The target was a streptococcal GNAT domain protein, the toxin component of a toxin-antitoxin system.

Target sequence: MPEIIDYGSWLGDIKKASSLFDCGDSHVNDYFKKRSGNDSSRRLLLYVSENQILGFVTVSLANLKMSIQNHNEIETDAVLYINGLGVDRKHHREKIGSHLLQVAFSISLSIDMMAPIKGVYLVALREAMDFCDEFEFTYLSRDPMSDFNSKEFPMFLSIETIKDLGILPYLNAYELNDE

Starting minibinder sequence: SRKERLEKMIRVAQRDLEKAKEKGNPEEVAILTVLGIYVLGKKLGMSDEEIKEFLSKYPDLDDAIEFVKENIDEELEELAKFAYHYYKGKAARE

A model of the two together, with the target as the first chain:
């Protein structure tokens, strides 16, 4: 039965499973293989089934400068940053990416209960913008000339919108069924 | 409402259009505006006729509407996806 589990809690053969993972993008594959296991600045969650890694998501806390309308004040806002998300190419269209995003949303709700955050931030490739739009992410538009030629698109989803999804806050990974 | 979401997007896009008119090159921004509204309208379940009727209220877009109708293809549809995300994002910051 598939599950999403913290990298540090998974008892499978991480080295072997990581070597077999292929999301179809060599940079994302390399990011996953190089940063898995030893990146203390990011939390790595795995979508696993039958001792295979079918997907991953990495999250961290970040501060973003967001212009606000009034007072010409630039506000630094705490957000959950999705550093990377990848799904094995053999398992695209199985909603694995959606499940990984929903876990990230669940984590954001838990953090917000303890100390307020503004929402979830990510940098999408152009091909992923429609997928993120389905979850109500909006592109952080700046300037049409430079934005039109960009390959990377910062997108944001507010904590208020996430609260409306009906998703439960992330329970401690330590409450998973340890046998 | 559908109408309120379209009006918010086109208001934001018209600010870019006015800037482009001042620079003497409004045509590209007008096409992006029409494309962005078209994508939003379709996502809101509007027919082509309903979208055209909405856009008809903005006569400085008439040439762009004609261009899009006569030239729609896969490349223009990809540009439309960009235009939608771009202006939806600007509207979200308003």
């Amino acid at each position: 039965m598939p599950e999403i589990i913290d990298y540090g809690s998974w008892l499978g053969d991480i080295k072997k499973a990581s070597s077999l993972f292929d999301c179809g993008d060599s940079h994302v594959n390399d990011y996953f293989k190089k940063r898995s296991g030893n990146d203390s600045s990011r939390r790595l969650l795995l979508y696993v089934s039958e001792n295979q890694i079918l997907g991953f998501v990495t999250v961290s806390l970040a501060n973003l400068k967001m212009s606000i309308q009034n007072h010409n004040e630039i506000e630094t806002d705490a957000v959950l940053y999705i550093n990377g998300l990848g799904v094995d190419r053999k398992h695209h269209r199985e909603k694995i990416g959606s499940h990984l995003l929903q876990v990230a949303f669940s984590i954001s709700l838990s953090i917000d209960m303890m100390a307020p955050i503004k929402g979830v931030y990510l940098v999408a490739l152009r091909e992923a913008m429609d997928f993120c739009d389905e979850f109500e992410f909006t592109y952080l538009s700046r300037d049409p000339m430079s934005d039109f030629n960009s390959k990377e698109f910062p997108m944001f989803l507010s904590i208020e919108t996430i609260k409306d999804l009906g998703i439960l806050p992330y329970l401690n990974a330590y409450e998973l069924n340890d046998e | 409402s559908r109408k309120e979401r379209l009006e918010k997007m086109i208001r934001v896009a018209q600010r870019d259009l006015e800037k482009a008119k001042e620079k003497g090159n409004p045509e590209e921004v007008a096409i992006l505006t029409v494309l962005g509204i078209y994508v939003l309208g379709k996502k809101l379940g509007m027919s082509d006729e309903e979208i055209k009727e909405f856009l008809s209220k903005y006569p400085d877009l008439d040439d762009a509407i004609e261009f899009v109708k006569e030239n729609i293809d896969e490349e223009l549809e990809e540009l439309a996806k960009f235009a939608y995300h771009y202006y939806k994002g600007k509207a979200a910051r308003e």

All structures and mutation effects described here were predicted by computation rather than measured.

## Round 1: Q14M, D62R, R93Q

Q14M, D62R and R93Q were computed to be about neutral, so the starting sequence remained the working design. Binder R93 had hydrogen-bonded to target T138 and the Y139 backbone while resting against L140. The shorter glutamine bonded to the target's S141 backbone instead, and binder K90 settled against S141, perhaps compensating. Positions 14 and 62 made no lasting contact.

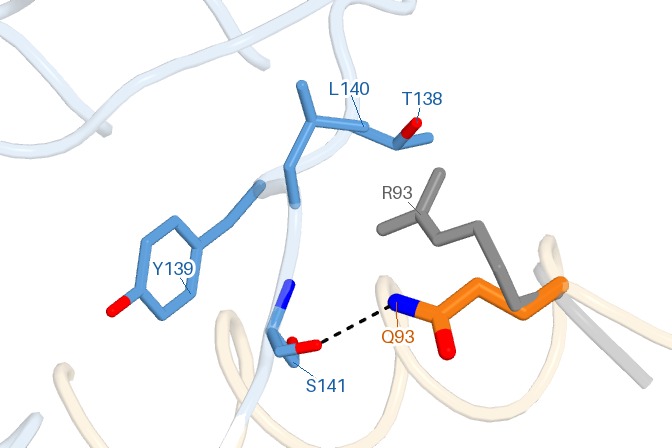
R93Q near target T138, Y139, L140 and S141, with the old side chain gray, the new one orange and target residues blue. Throughout, dashed lines are the polar contacts of just the one model drawn; the text counts only contacts that most of the models share.

## Round 2: Y84W, H85T, G89S

Y84W, H85T and G89S brought a large predicted loss. Binder Y84 had hydrogen-bonded to target D133, and binder H85 had bonded to target D130 while lying against M129 and D133. The variant could not be placed reliably. Threonine may have been too short to replace histidine on this acidic helix, though no mutation was tested alone.

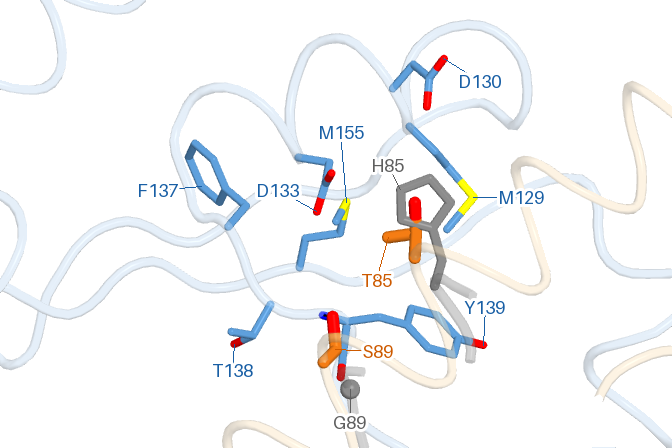
H85T and G89S near target M129, D130, D133 and Y139.

## Round 3: K81R, K90Y, R93L

With K81R, K90Y and R93L, the binder ranked far worse. Its two lysines had only grazed target D130 and S141, respectively. Leucine's side chain could not reproduce the hydrogen bonds of binder R93, a possible cause, but the new arrangement was too uncertain to tell.

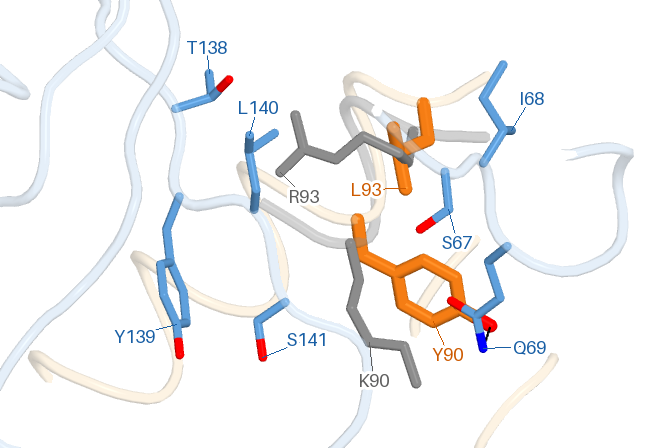
R93L and K90Y near target T138, Y139, L140 and S141.

## Round 4: F82M, H85K, R93M

F82M, H85K and R93M were strongly disfavored by the calculation. Binder F82 had nestled against target D147, F148 and F153, a largely aromatic patch suited to its ring. That ring disappeared along with the hydrogen-bonding side chains of binder H85 and R93, and no dependable complex emerged to separate the effects.

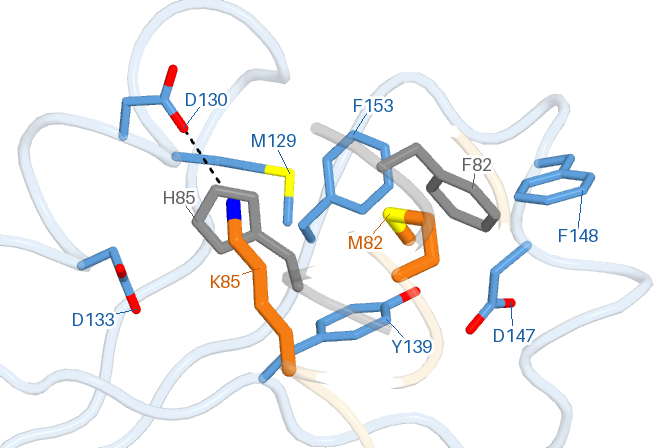
F82M and H85K near target D130, D133, F148 and F153.

## Round 5: F82M, Y86H, R93W

The combination of F82M, Y86H and R93W was predicted to bind worse. Binder M82 touched target Y139 and F153 but gave up D147 and F148, while binder H86 kept target S141 and P144 but lost D143. Binder W93 lay against target L140 and F156 without arginine's hydrogen bonds, and binder H85 lost its bond to target D130. New salt bridges, from binder K43 and E78 to target D130 and R126 respectively, apparently did not make up the difference.

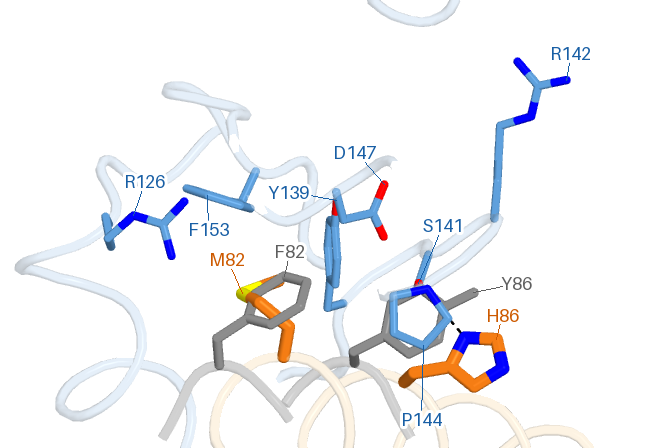
Y86H and F82M near target Y139, S141, P144 and F153.

## Round 6: Y86F, A92S, E94K

Y86F, A92S and E94K left the ranking essentially unchanged and were not kept. Binder F86 retained tyrosine's contacts, including the backbone hydrogen bond to target S141, and added Y139, R142 and D147, suggesting that the hydroxyl was dispensable. Binder S92 touched target T138 as alanine had, and position 94 stayed out of the interface.

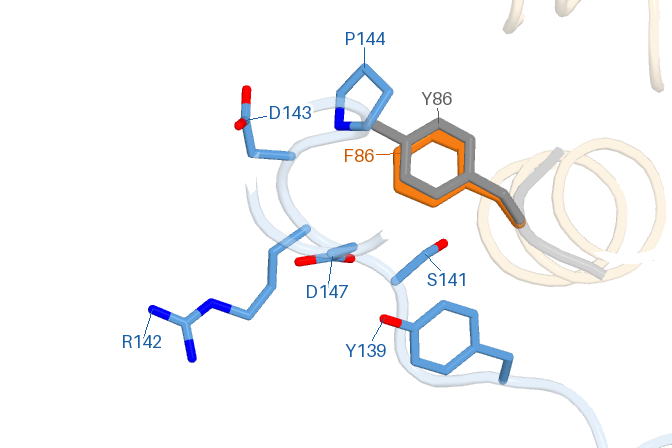
Y86F near target Y139, S141, R142, P144 and D147.

## Round 7: K43Y, Y86N, R93I

K43Y, Y86N and R93I were computed to be highly unfavorable. Binder K43 had only brushed target D133, whereas binder Y86 had covered target S141, D143 and P144. The new contacts could not be established, but a small amide probably covered that loop poorly, and isoleucine lacked arginine's hydrogen-bond donors.

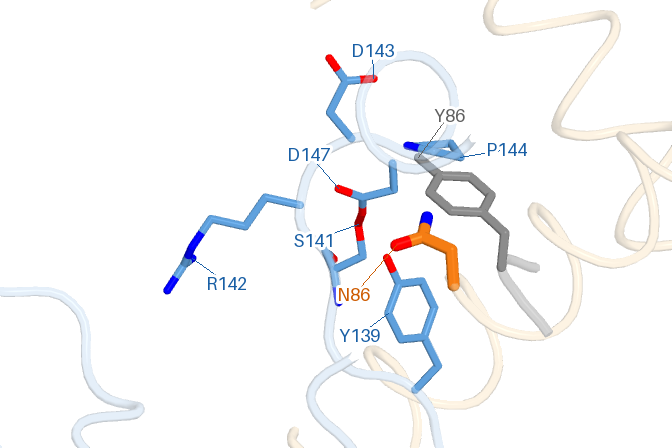
Y86N near target S141, D143 and P144.

## Round 8: K43G, F82Y, Y86S

A large predicted loss followed K43G, F82Y and Y86S. Serine removed the binder's ring from the target loop, tyrosine added a hydroxyl to the ring facing target F148 and F153, and glycine may have loosened the binder's second helix. Without a reliable bound structure, each remained a possible cause.

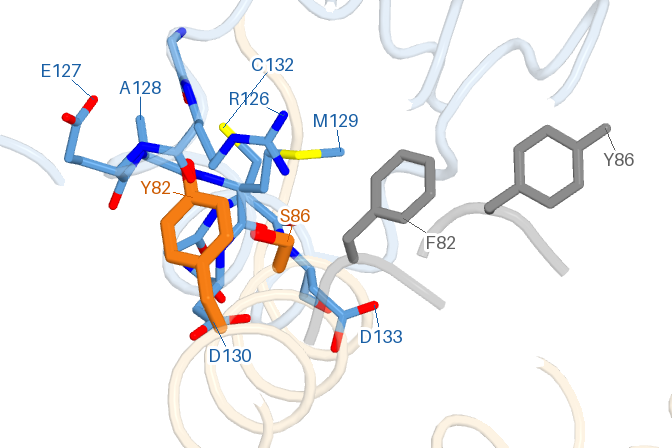
Y86S and F82Y, overlaid on the working design's pose, with target R126, M129, D130 and D133.

## Round 9: D16V, G89I, R93Q

The variant carrying D16V, G89I and R93Q was predicted to bind far worse, and its placement was uncertain. R93Q had been tolerated in round 1, which pointed toward the other mutations. Binder D16 had made no stable contact, but binder G89 sat close to target Y139 and S141, where a branched side chain may not have fitted.

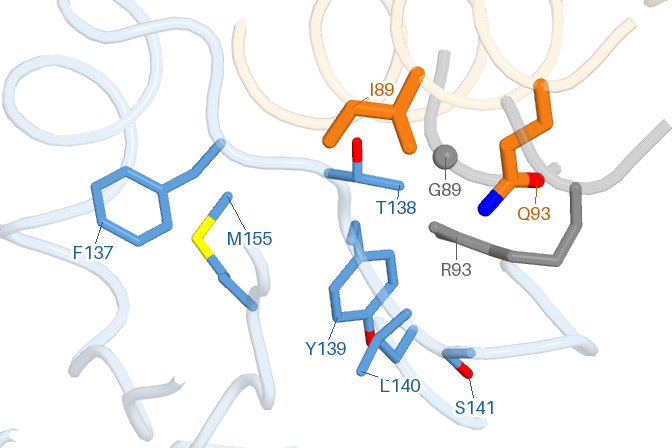
R93Q and G89I near target T138, Y139, L140 and S141.

## Round 10: N25E, I72Y, Y86F

N25E, I72Y and Y86F ranked better, and all three entered the working design. Binder F86 again spread across the target loop, while positions 25 and 72 made no lasting contact. Elsewhere, binder D16 met target P144 and binder K90 bonded to the target's R142 backbone, although binder K88 lost its salt bridge to target E136. Since Y86F had also appeared in a neutral round, it could not be credited alone.

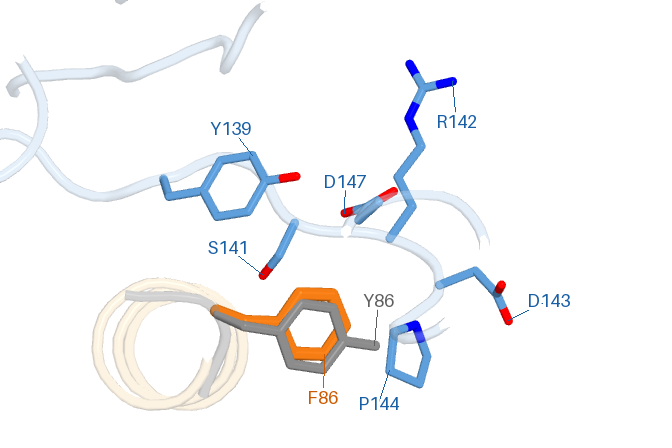
Y86F beside target Y139, S141, R142, D143, P144 and D147.

## Round 11: E28H, F86M, K90A

E28H, F86M and K90A were heavily disfavored by the calculation relative to the new working design. Binder E28 had leaned on target M145, and binder K90 had hydrogen-bonded to target S141 and R142. No trustworthy arrangement was found, but trimming that lysine while replacing the flat F86 ring plausibly removed much of the support for the target loop.

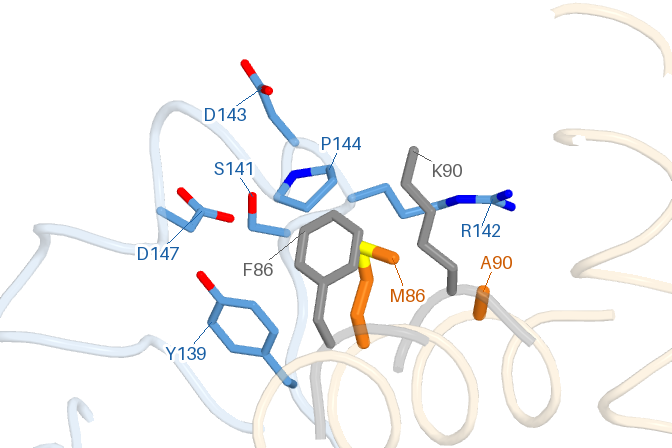
F86M and K90A near target S141, R142 and P144.

## Round 12: V29T, H85N, F86Y

Introducing V29T, H85N and F86Y produced a steep predicted loss, with no well-defined complex. Binder V29 had only skimmed target P144 and M145, and tyrosine had served at position 86 before. Suspicion therefore fell on H85N, as asparagine might not match the histidine ring's fit against target M129, D130, D133 and Y139.

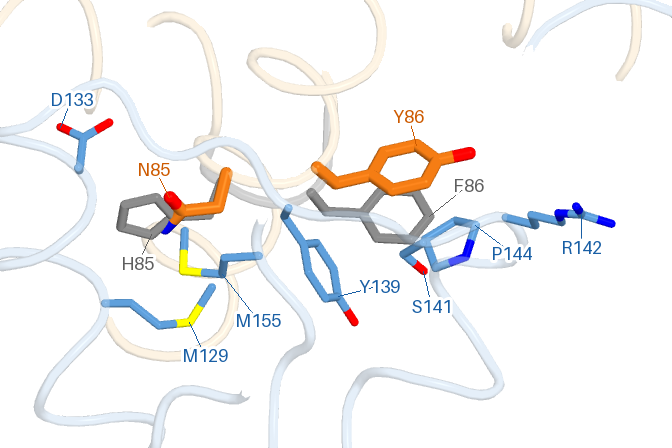
F86Y and H85N near target M129, D133, Y139 and S141.

## Round 13: L79D, F82L, F86V

L79D, F82L and F86V ranked far worse. Binder L79 and F82 had both rested on target F148. The resulting geometry was unclear, but a charge beside that nonpolar ring was probably costly, as was exchanging two binder aromatics for smaller side chains.

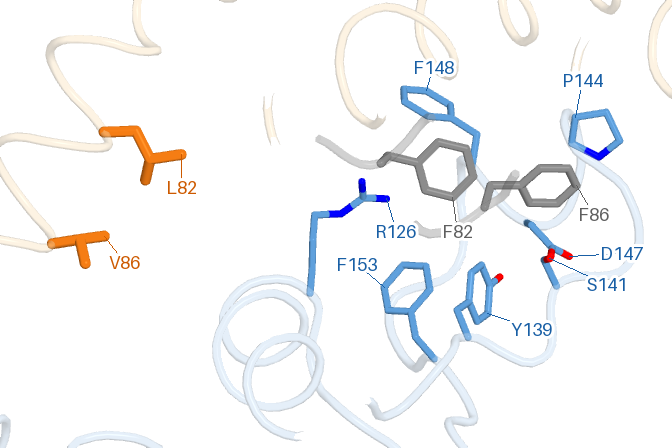
F86V and F82L, overlaid on the working design's pose, with target P144, D147, F148 and F153.

## Round 14: E4R, L79V, R93Q

E4R, L79V and R93Q were computed to be favorable and were carried forward. Binder V79 preserved the nonpolar contact with target F148, and position 4 stayed clear of the target. Binder Q93 kept a hydrogen bond to the target's S141 backbone but let go of Y139 and L140, and binder K90 lost its backbone bond to S141. These contacts did not explain the gain.

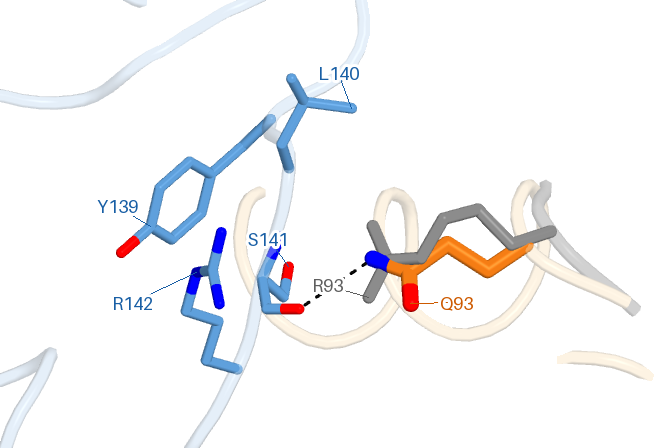
R93Q near target Y139, L140, S141 and R142.

## Round 15: D16E, P26G, D60E

D16E, P26G and D60E gave a predicted gain and joined the working design. Binder E16 touched target P144 more lightly than aspartate had, and positions 26 and 60 made no sustained contact. However, binder K23 formed a salt bridge with target D143, and binder E25 and V29 settled against target M145 and P144, respectively. Binder Y84 left target D133, and binder F86 left target Y139. Replacing proline may have let the second helix approach the target, though this was not isolated.

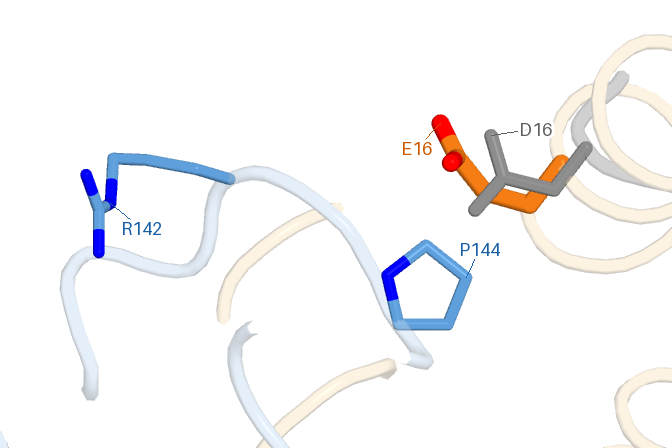
D16E near target R142 and P144.

## The final design

The design from round 15 was the best overall and was predicted to bind far better than the start.

Final sequence: SRKRRLEKMIRVAQRELEKAKEKGEGEEVAILTVLGIYVLGKKLGMSDEEIKEFLSKYPELDDAIEFVKENYDEELEEVAKFAYHFYKGKAAQE

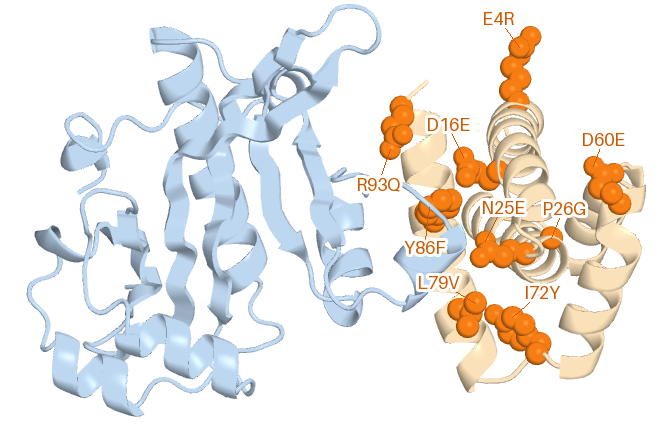
The final complex, with the target pale blue, the binder pale orange and side chains that differ from the start as orange spheres.

The predictions favored an interface carried by the binder's fifth helix. A nonpolar residue at 79 and phenylalanine at 82 suited the aromatic patch around target F148. Histidine at 85 fitted target M129, D130 and D133, with lysine at 88 pairing with D133. Phenylalanine or tyrosine at 86 covered the target loop around S141, supported by lysine at 90 and a hydrogen-bonding glutamine or arginine at 93. Binder K23, E25, E28 and V29 added a second patch against target D143, P144 and M145.

The calculation disfavored variants that replaced binder F82, H85 or K90, put other residues tried at 86, enlarged G89, placed a charge at 79 or made 93 hydrophobic. Because every mutation came in a group, these were patterns to avoid rather than isolated effects.